# Designing a minibinder against RuvC

How does a small protein grip a surface that offers few polar handles? The site on our target, the crossover junction endodeoxyribonuclease RuvC from a Bacteroidota bacterium, is largely a helical face of leucine, alanine, valine and glycine, interrupted by a histidine and edged with charged groups. A binder must cover the nonpolar surface while accommodating the polar atoms within and around it. The structures and binding effects described here all come from computation, with nothing measured.

Target sequence: MARQGSNLIVMGIDPSLTSTGYAIIDYFSEQFFALDYGLIKTKSSQSLPDRLSEIFHTVSKLVEKHHPDVVAFEDVFYAKNPRIALLMGHARAASLVAAAIRNISVAEYSAREIKMSVSGYGNASKEQVKRMVLSQIKIDDASIGYDISDAFAVALCHLYRQKHQLFTQRNIL

Starting binder, 67 residues: SDDMSPDEQLDLLEEMLRSSEYMLEALREKRRENHGHNSPSIKKAIEIMKKLINDIKDFMDDVYKSR

The predicted pose of the binder on its target:
Amino acid sequence: MARQGSNLIVMGIDPSLTSTGYAIIDYFSEQFFALDYGLIKTKSSQSLPDRLSEIFHTVSKLVEKHHPDVVAFEDVFYAKNPRIALLMGHARAASLVAAAIRNISVAEYSAREIKMSVSGYGNASKEQVKRMVLSQIKIDDASIGYDISDAFAVALCHLYRQKHQLFTQRNIL
Amino acid sequence: SDDMSPDEQLDLLEEMLRSSEYMLEALREKRRENHGHNSPSIKKAIEIMKKLINDIKDFMDDVYKSR
């Protein structure tokens, strides 16, 4: 059966060279459904180009399978260690390129924006963010790690902002 | 690991730079295949990649100055 025309599919990515978290949410009938989520793991024994290739191809397969309307990322500007920020930037870049060459819309959000959107507090702890994610997403109650809950939080952040934009556009004043 | 020498840091940063430039060229090739018809996602991705490349170069300068 074809879906009714109000759904929105968003993929959130928590970039990391070693363990990229991803989450794909179907927003339908004012509910958030987890379509897929997981980790893209690479090994430090691999060269940087091989690790980026694994991330690129995995995200490419996910995008081709789920056809998200948007791929949303956390902005790496916030990282305190410049070397870690640059490595996260490369992991993000591999995912970004996979989406962009397929003409999927991309969105970026700061850590503060994500925390504010999901929990109402711009400085929420990772535990608080995870609890809020699990309270809103219909998933199996497996022990998901912070990389996965952070990826869900990125996708939720986009969805909350998109809901606001759709509401504004539909309410012609 | 966390105890990288400046030379090891520069080697890693050079590898990052090459990977980023490769990805930027892939985006530019896709843009050229569209005969100048830019999707907003490709245009945004190119801007993000240019910023990443500049940030790498800035950090390389910092490591170089640290002796």

The binder meets the site with two helices. Every change is to the binder, and each variant is built on and compared with the working design, the best one so far.

## M16F/F59L

M16, in the first helix, lies against target L86, L87 and H90, with a backbone hydrogen bond to H90. F59, in the second, covers target P82, R83 and L86. Would you classify M16F/F59L as affinity-enhancing, affinity-reducing or neutral?

Prediction: Affinity-reducing.

The binder can no longer be placed reliably, and the working design stays. Trading a flexible chain for a ring, and a ring for a smaller branch, may spoil the fit around target L86, though either change could be responsible.

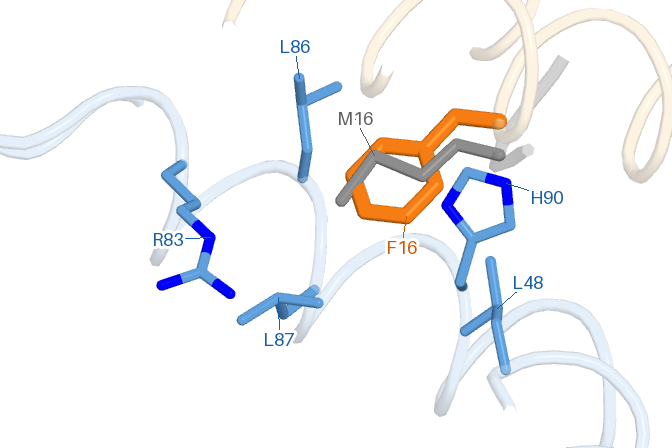
M16F beside target L48, R83, L86, L87 and H90, with the old side chain gray, the new one orange and target residues blue. Dashes in these pictures mark polar contacts in a single prediction; the discussion ignores those that don't recur across predictions.

## S19E/S20E

In the first helix, S19 grazes target L48, P49, L52 and H90, while S20 hydrogen-bonds to H90. Say we engineer S19E/S20E into the binder. Gain, loss or no real change in binding?

Prediction: Loss.

The binding arrangement becomes uncertain, and the pair is dropped. Two long, charged side chains are probably hard to house on this largely nonpolar surface.

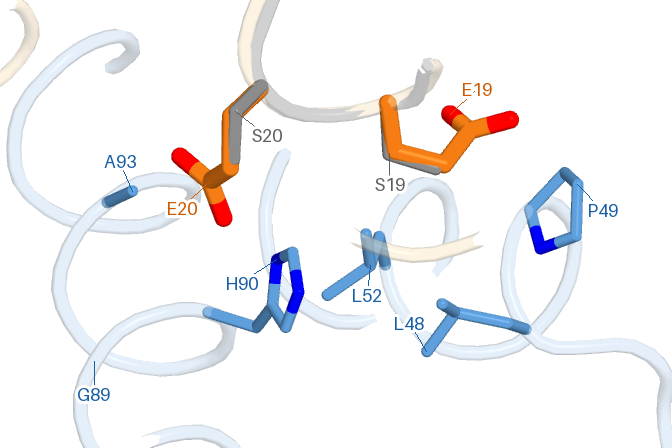
S19E/S20E with target L48, P49, L52, G89, H90 and A93.

## F59Y

This change adds a hydroxyl to the ring covering target P82, R83 and L86. Is F59Y likely to strengthen binding?

Prediction: Yes, likely.

Y59 keeps all three neighbors, while binder I48 loses touch with target L96. Tyrosine may suit a partly exposed edge, but no new hydrogen bond appears and the contacts leave the gain unexplained. F59Y enters the working design.

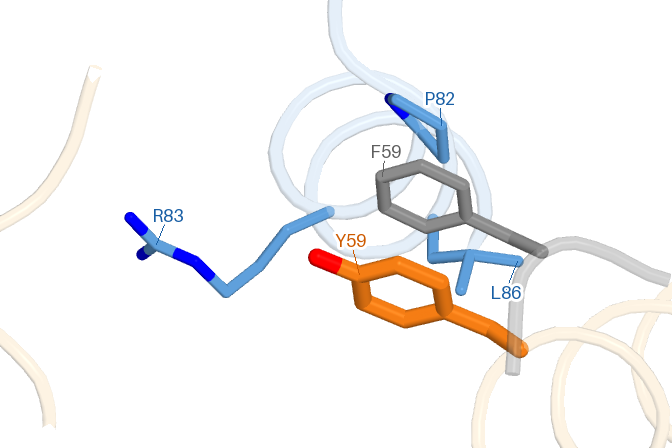
F59Y against target P82, R83 and L86.

## M49K/L52F

Midway along the second helix, M49 rests on target A93 and the binder's L52 on target H90. Is M49K/L52F bad news for binding?

Prediction: Yes, very bad news.

No dependable complex emerges, so the pair is discarded. Lysine may bury a charge against nonpolar surface, and phenylalanine may crowd the target helix.

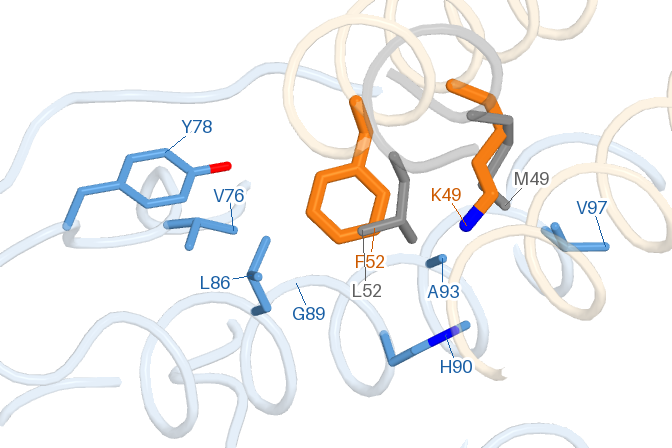
M49K/L52F with target V76, Y78, L86, G89, H90, A93 and V97.

## S1E/D2K

In the N-terminal loop, S1 brushes target N81 and D2 forms a salt bridge with target R83. In what direction, if any, would S1E/D2K move binding?

Prediction: Downward.

E1 finds no lasting partner, and K2 only skims target R83. Replacing an attractive charge pair with like charges is the probable cost, although the two changes are not separated. Neither is kept.

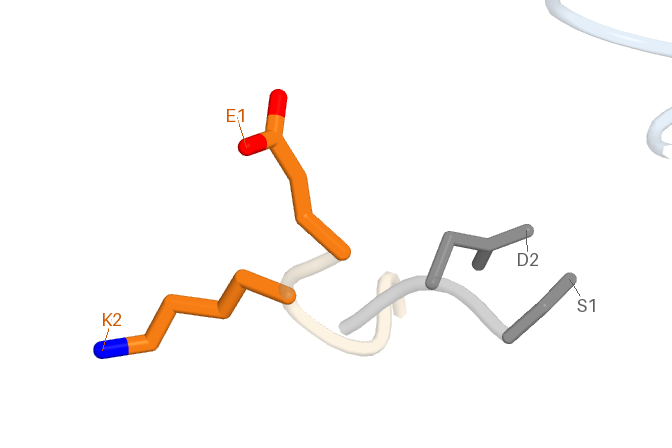
S1E/D2K, with the old binder laid onto the new pose and no target residue close enough to be drawn.

## L13M

L13, in the first helix, makes only glancing contact with target L86. Is L13M affinity-enhancing, affinity-reducing or neutral?

Prediction: Neutral.

M13 reaches target R83 and L86. Binder I48 and L52 pick up target L96 and G89 respectively, while binder I56 leaves target H90. Extra contacts need not improve predicted binding, and the working design keeps its leucine.

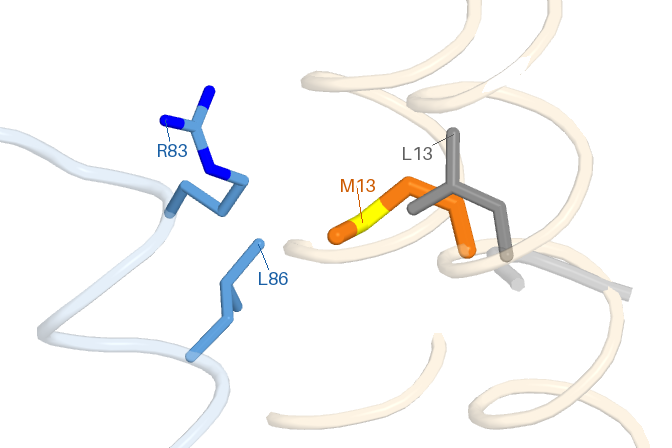
L13M near target R83 and L86.

## L52W/Y59N

Binder L52 sits against target H90, and Y59 spans target P82, R83 and L86. Suppose we introduce L52W/Y59N. Gain, loss or no real change?

Prediction: Loss, and a large one.

The binder's position is left in doubt, and we set the pair aside. Tryptophan may be too bulky here, while small, polar asparagine cannot supply the surface of an aromatic ring.

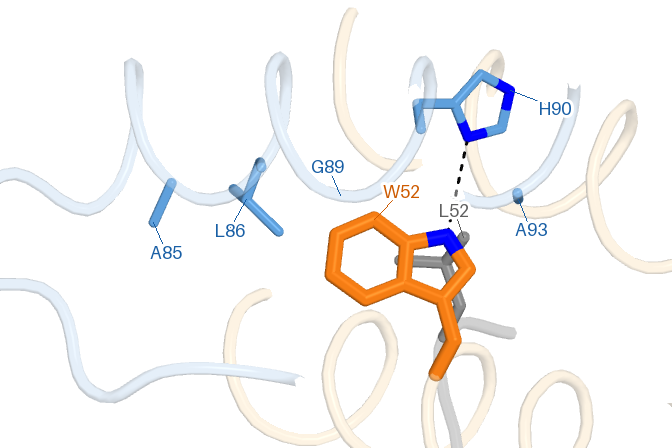
L52W with target A85, L86, G89, H90 and A93.

## M23E/L27I

One turn apart on the first helix, M23 touches target A93 and V97, and L27 also meets V97. Is M23E/L27I likely to strengthen binding?

Prediction: No, it probably weakens it greatly.

The model offers no trustworthy placement, and the working design stands. A carboxylate shed of its water against alanine and valine is the natural suspect, but isoleucine's different branching could contribute.

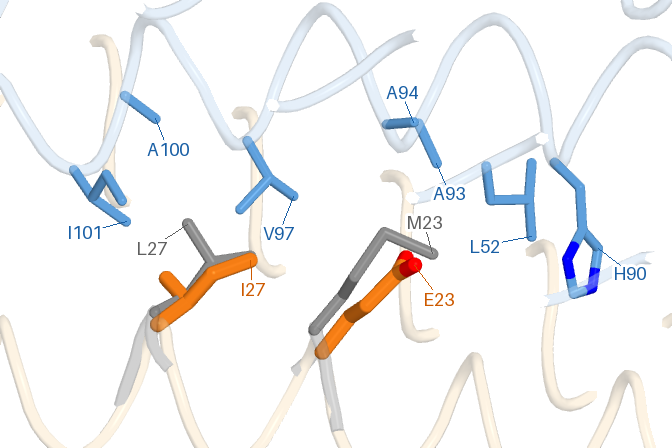
M23E/L27I with target L52, H90, A93, A94, V97, A100 and I101.

## M4Y

M4, in the N-terminal loop, leans on target R83. Does M4Y spell bad news for binding?

Prediction: Yes, it's bad news.

Y4 still meets target R83. Farther away, binder I48 regains target L96, and binder S41 loses a hydrogen bond to the backbone of target I104. The ring may shift how the binder sits, though the contacts establish no clear cause. Methionine stays.

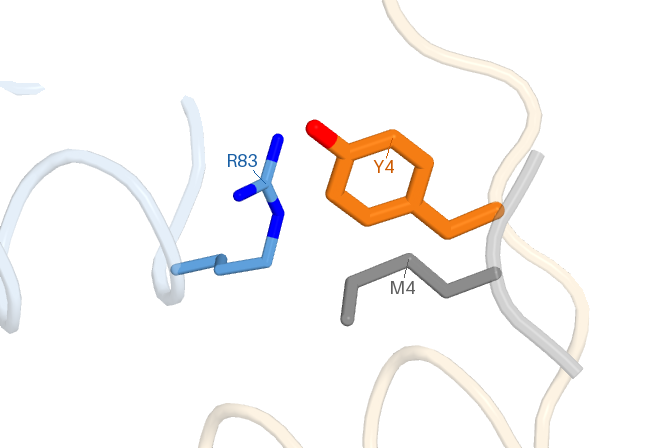
M4Y beside target R83.

## S19A/I56A

S19 lightly touches target P49, L52 and H90. On the second helix, I56 presses against target L86 and H90. Which way, if at all, would S19A/I56A move binding?

Prediction: Upward, by a wide margin.

A19 just reaches target L52, and A56 retains target L86. Binder S20 now nestles against target H90, I48 against target L96, and M49 against target V97, although binder A45 loosens from target L96. Smaller side chains may let the helices settle better around the histidine, and alanine itself favors helix formation. Credit belongs to the pair, and both changes are carried forward.

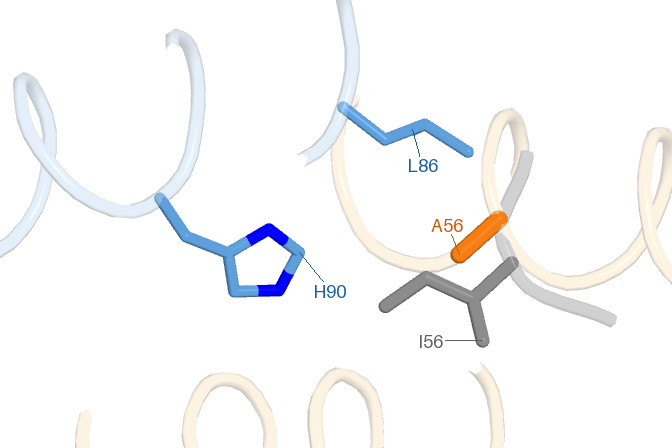
I56A with target L86 and H90.

## M16W/I48R

M16 now contacts target L48, L86, L87 and H90, and keeps its backbone hydrogen bond to H90. I48, in the second helix, covers target L96. How would you classify M16W/I48R: affinity-enhancing, affinity-reducing or neutral?

Prediction: Strongly affinity-reducing.

With no reliable arrangement found, we keep the working design. Tryptophan may overfill the methionine's space, as phenylalanine may have earlier, but arginine also brings charge to a nonpolar contact.

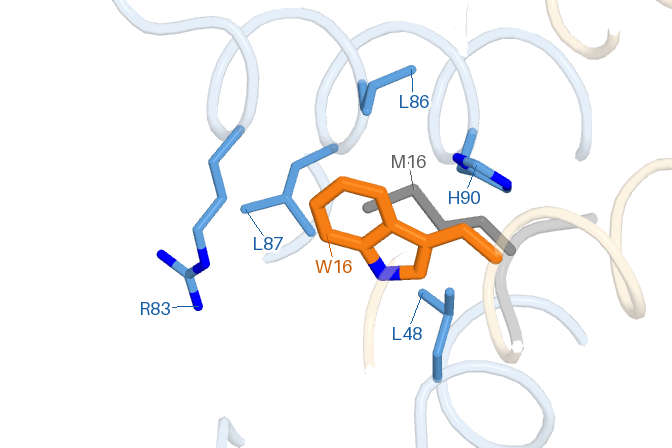
M16W among target L48, R83, L86, L87 and H90.

## S41K/A45V

Early in the second helix, S41 touches target A100 and hydrogen-bonds to the backbone of target I104. A45 sits loosely by target L96 and A100. Say we make S41K/A45V. Gain, loss or no real change?

Prediction: No real change.

K41 meets target S105 instead, V45 fits against target L96 and A100, and binder L27 gains target I101. Added nonpolar contact may offset the missing hydrogen bond. The pair is not adopted.

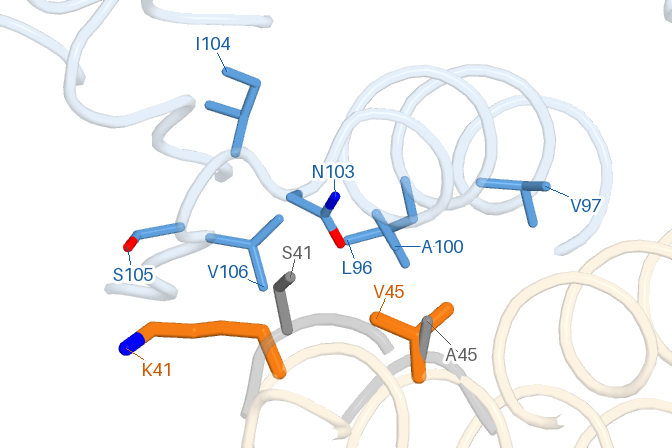
S41K/A45V with target L96, V97, A100, N103, I104, S105 and V106.

## S41A/A56E

S41 again starts with its contact to target A100 and its bond to target I104, while A56 rests on target L86. Should we expect S41A/A56E to strengthen binding?

Prediction: No, it probably weakens it.

A41 touches target A100 and N103 but lacks the hydroxyl for that bond. E56 meets target L86 and H90 and hydrogen-bonds to the histidine, while binder S20 loses its own bond there. Binder A45 and I48 gain target L96 and E108 respectively, and binder M49 loses target V97. Glutamate may disturb the arrangement around target H90, though S41A could share the cost. Both are dropped.

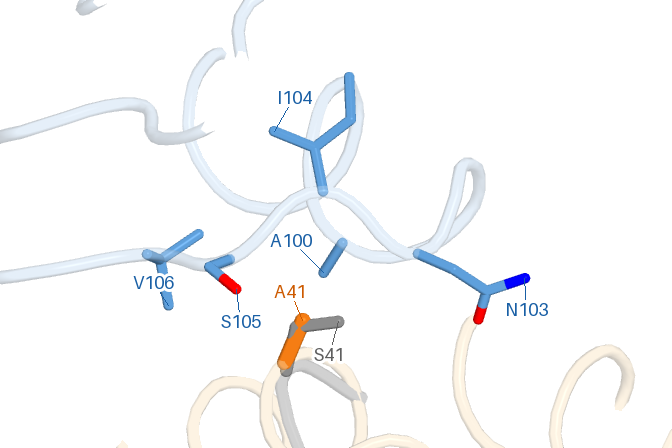
S41A with target A100, N103, I104, S105 and V106.

## E15D/L52F

E15, in the first helix, skims target L48 and P49. Binder L52 lies over target G89 and H90. Would E15D/L52F be bad news for binding?

Prediction: Yes, very bad news.

The complex cannot be modelled convincingly, and the pair is rejected. Aspartate is shorter and less suited to a helix, but phenylalanine at 52 has now accompanied two large predicted losses.

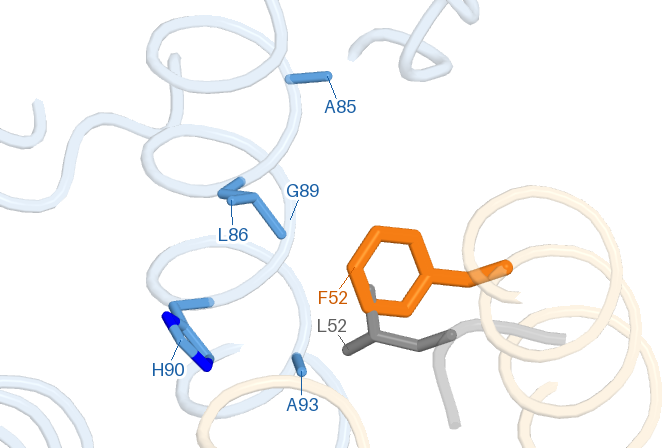
L52F with target A85, L86, G89, H90 and A93.

## I42E/L52F

I42, early in the second helix, only grazes target A100 and N103, while binder L52 covers target G89 and H90. In what direction, if any, would I42E/L52F take binding?

Prediction: Sharply downward.

Again the placement is uncertain, and the working design remains. Every aromatic tried at 52 has come with a large predicted loss, whatever its partner change. That suggests too little room over the target helix, although no variant changes this position alone.

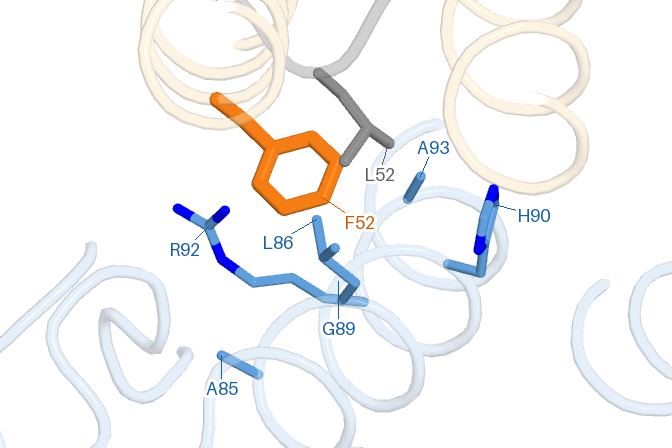
L52F beside target A85, L86, G89, H90, R92 and A93.

## Q9E/A26I

On the first helix, Q9 brushes target R83 and A26 brushes target I101. Is Q9E/A26I affinity-enhancing, affinity-reducing or neutral?

Prediction: Affinity-enhancing.

E9 lies along target R83 and forms a salt bridge with it, while I26 lightly touches target V97 and I101. Binder A45 regains target L96, and binder M49 loses target V97. The charge pair is a plausible source of the gain, but isoleucine may also help. Both join the working design.

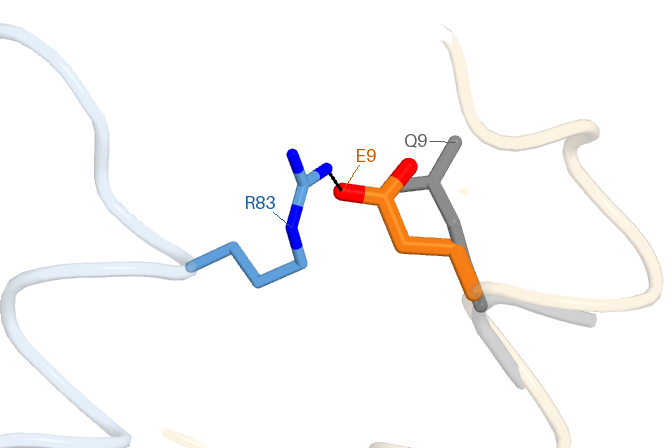
Q9E beside target R83.

## What this target wants from a binder

The best design carries Q9E/S19A/A26I/I56A/F59Y. It is predicted to bind far better than the starting design, with a confidently modelled interface.

Final sequence: SDDMSPDEELDLLEEMLRASEYMLEILREKRRENHGHNSPSIKKAIEIMKKLINDAKDYMDDVYKSR

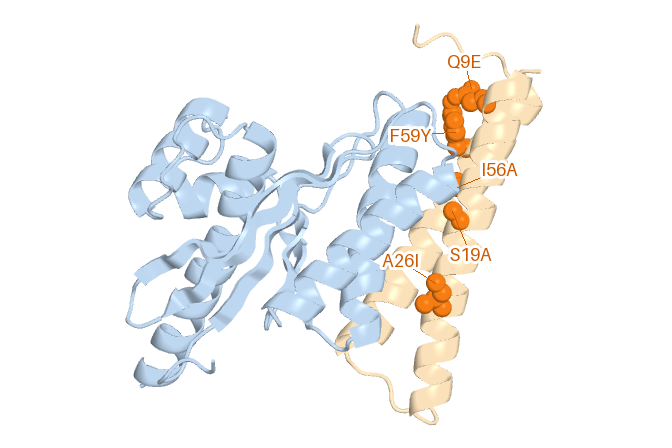
The whole final complex, with the target pale blue, the binder pale orange and side chains that differ from the start as orange spheres.

The predictions favor a nonpolar, nonaromatic center. Binder M16, M23, L27, I48, M49 and L52 carry it, covering the target from L86 to V97. Around target H90, they favor small side chains: serine at binder position 20 for its hydrogen bond, and alanines at 19 and 56, which were tested as a pair.

At the edge near target R83, the favored binder residues are tyrosine at 59, methionine at 4 and acids at 2 and 9. In the final model, E9 makes the salt bridge and D2 hydrogen-bonds to target N81. At the opposite edge, binder S39 and S41 hydrogen-bond to target N103 and I104, and binder K44 pairs with target E108. Binder positions 13, 41 and 45 show some tolerance for change.

The predictions argue against aromatic rings at binder positions 4, 16 and especially 52, against charges at 19, 20, 23, 48, 49 and 56, against lysine at 2, and against giving up the ring at 59. Most of these warnings come from paired changes, so they hold more firmly as a pattern than for any single position.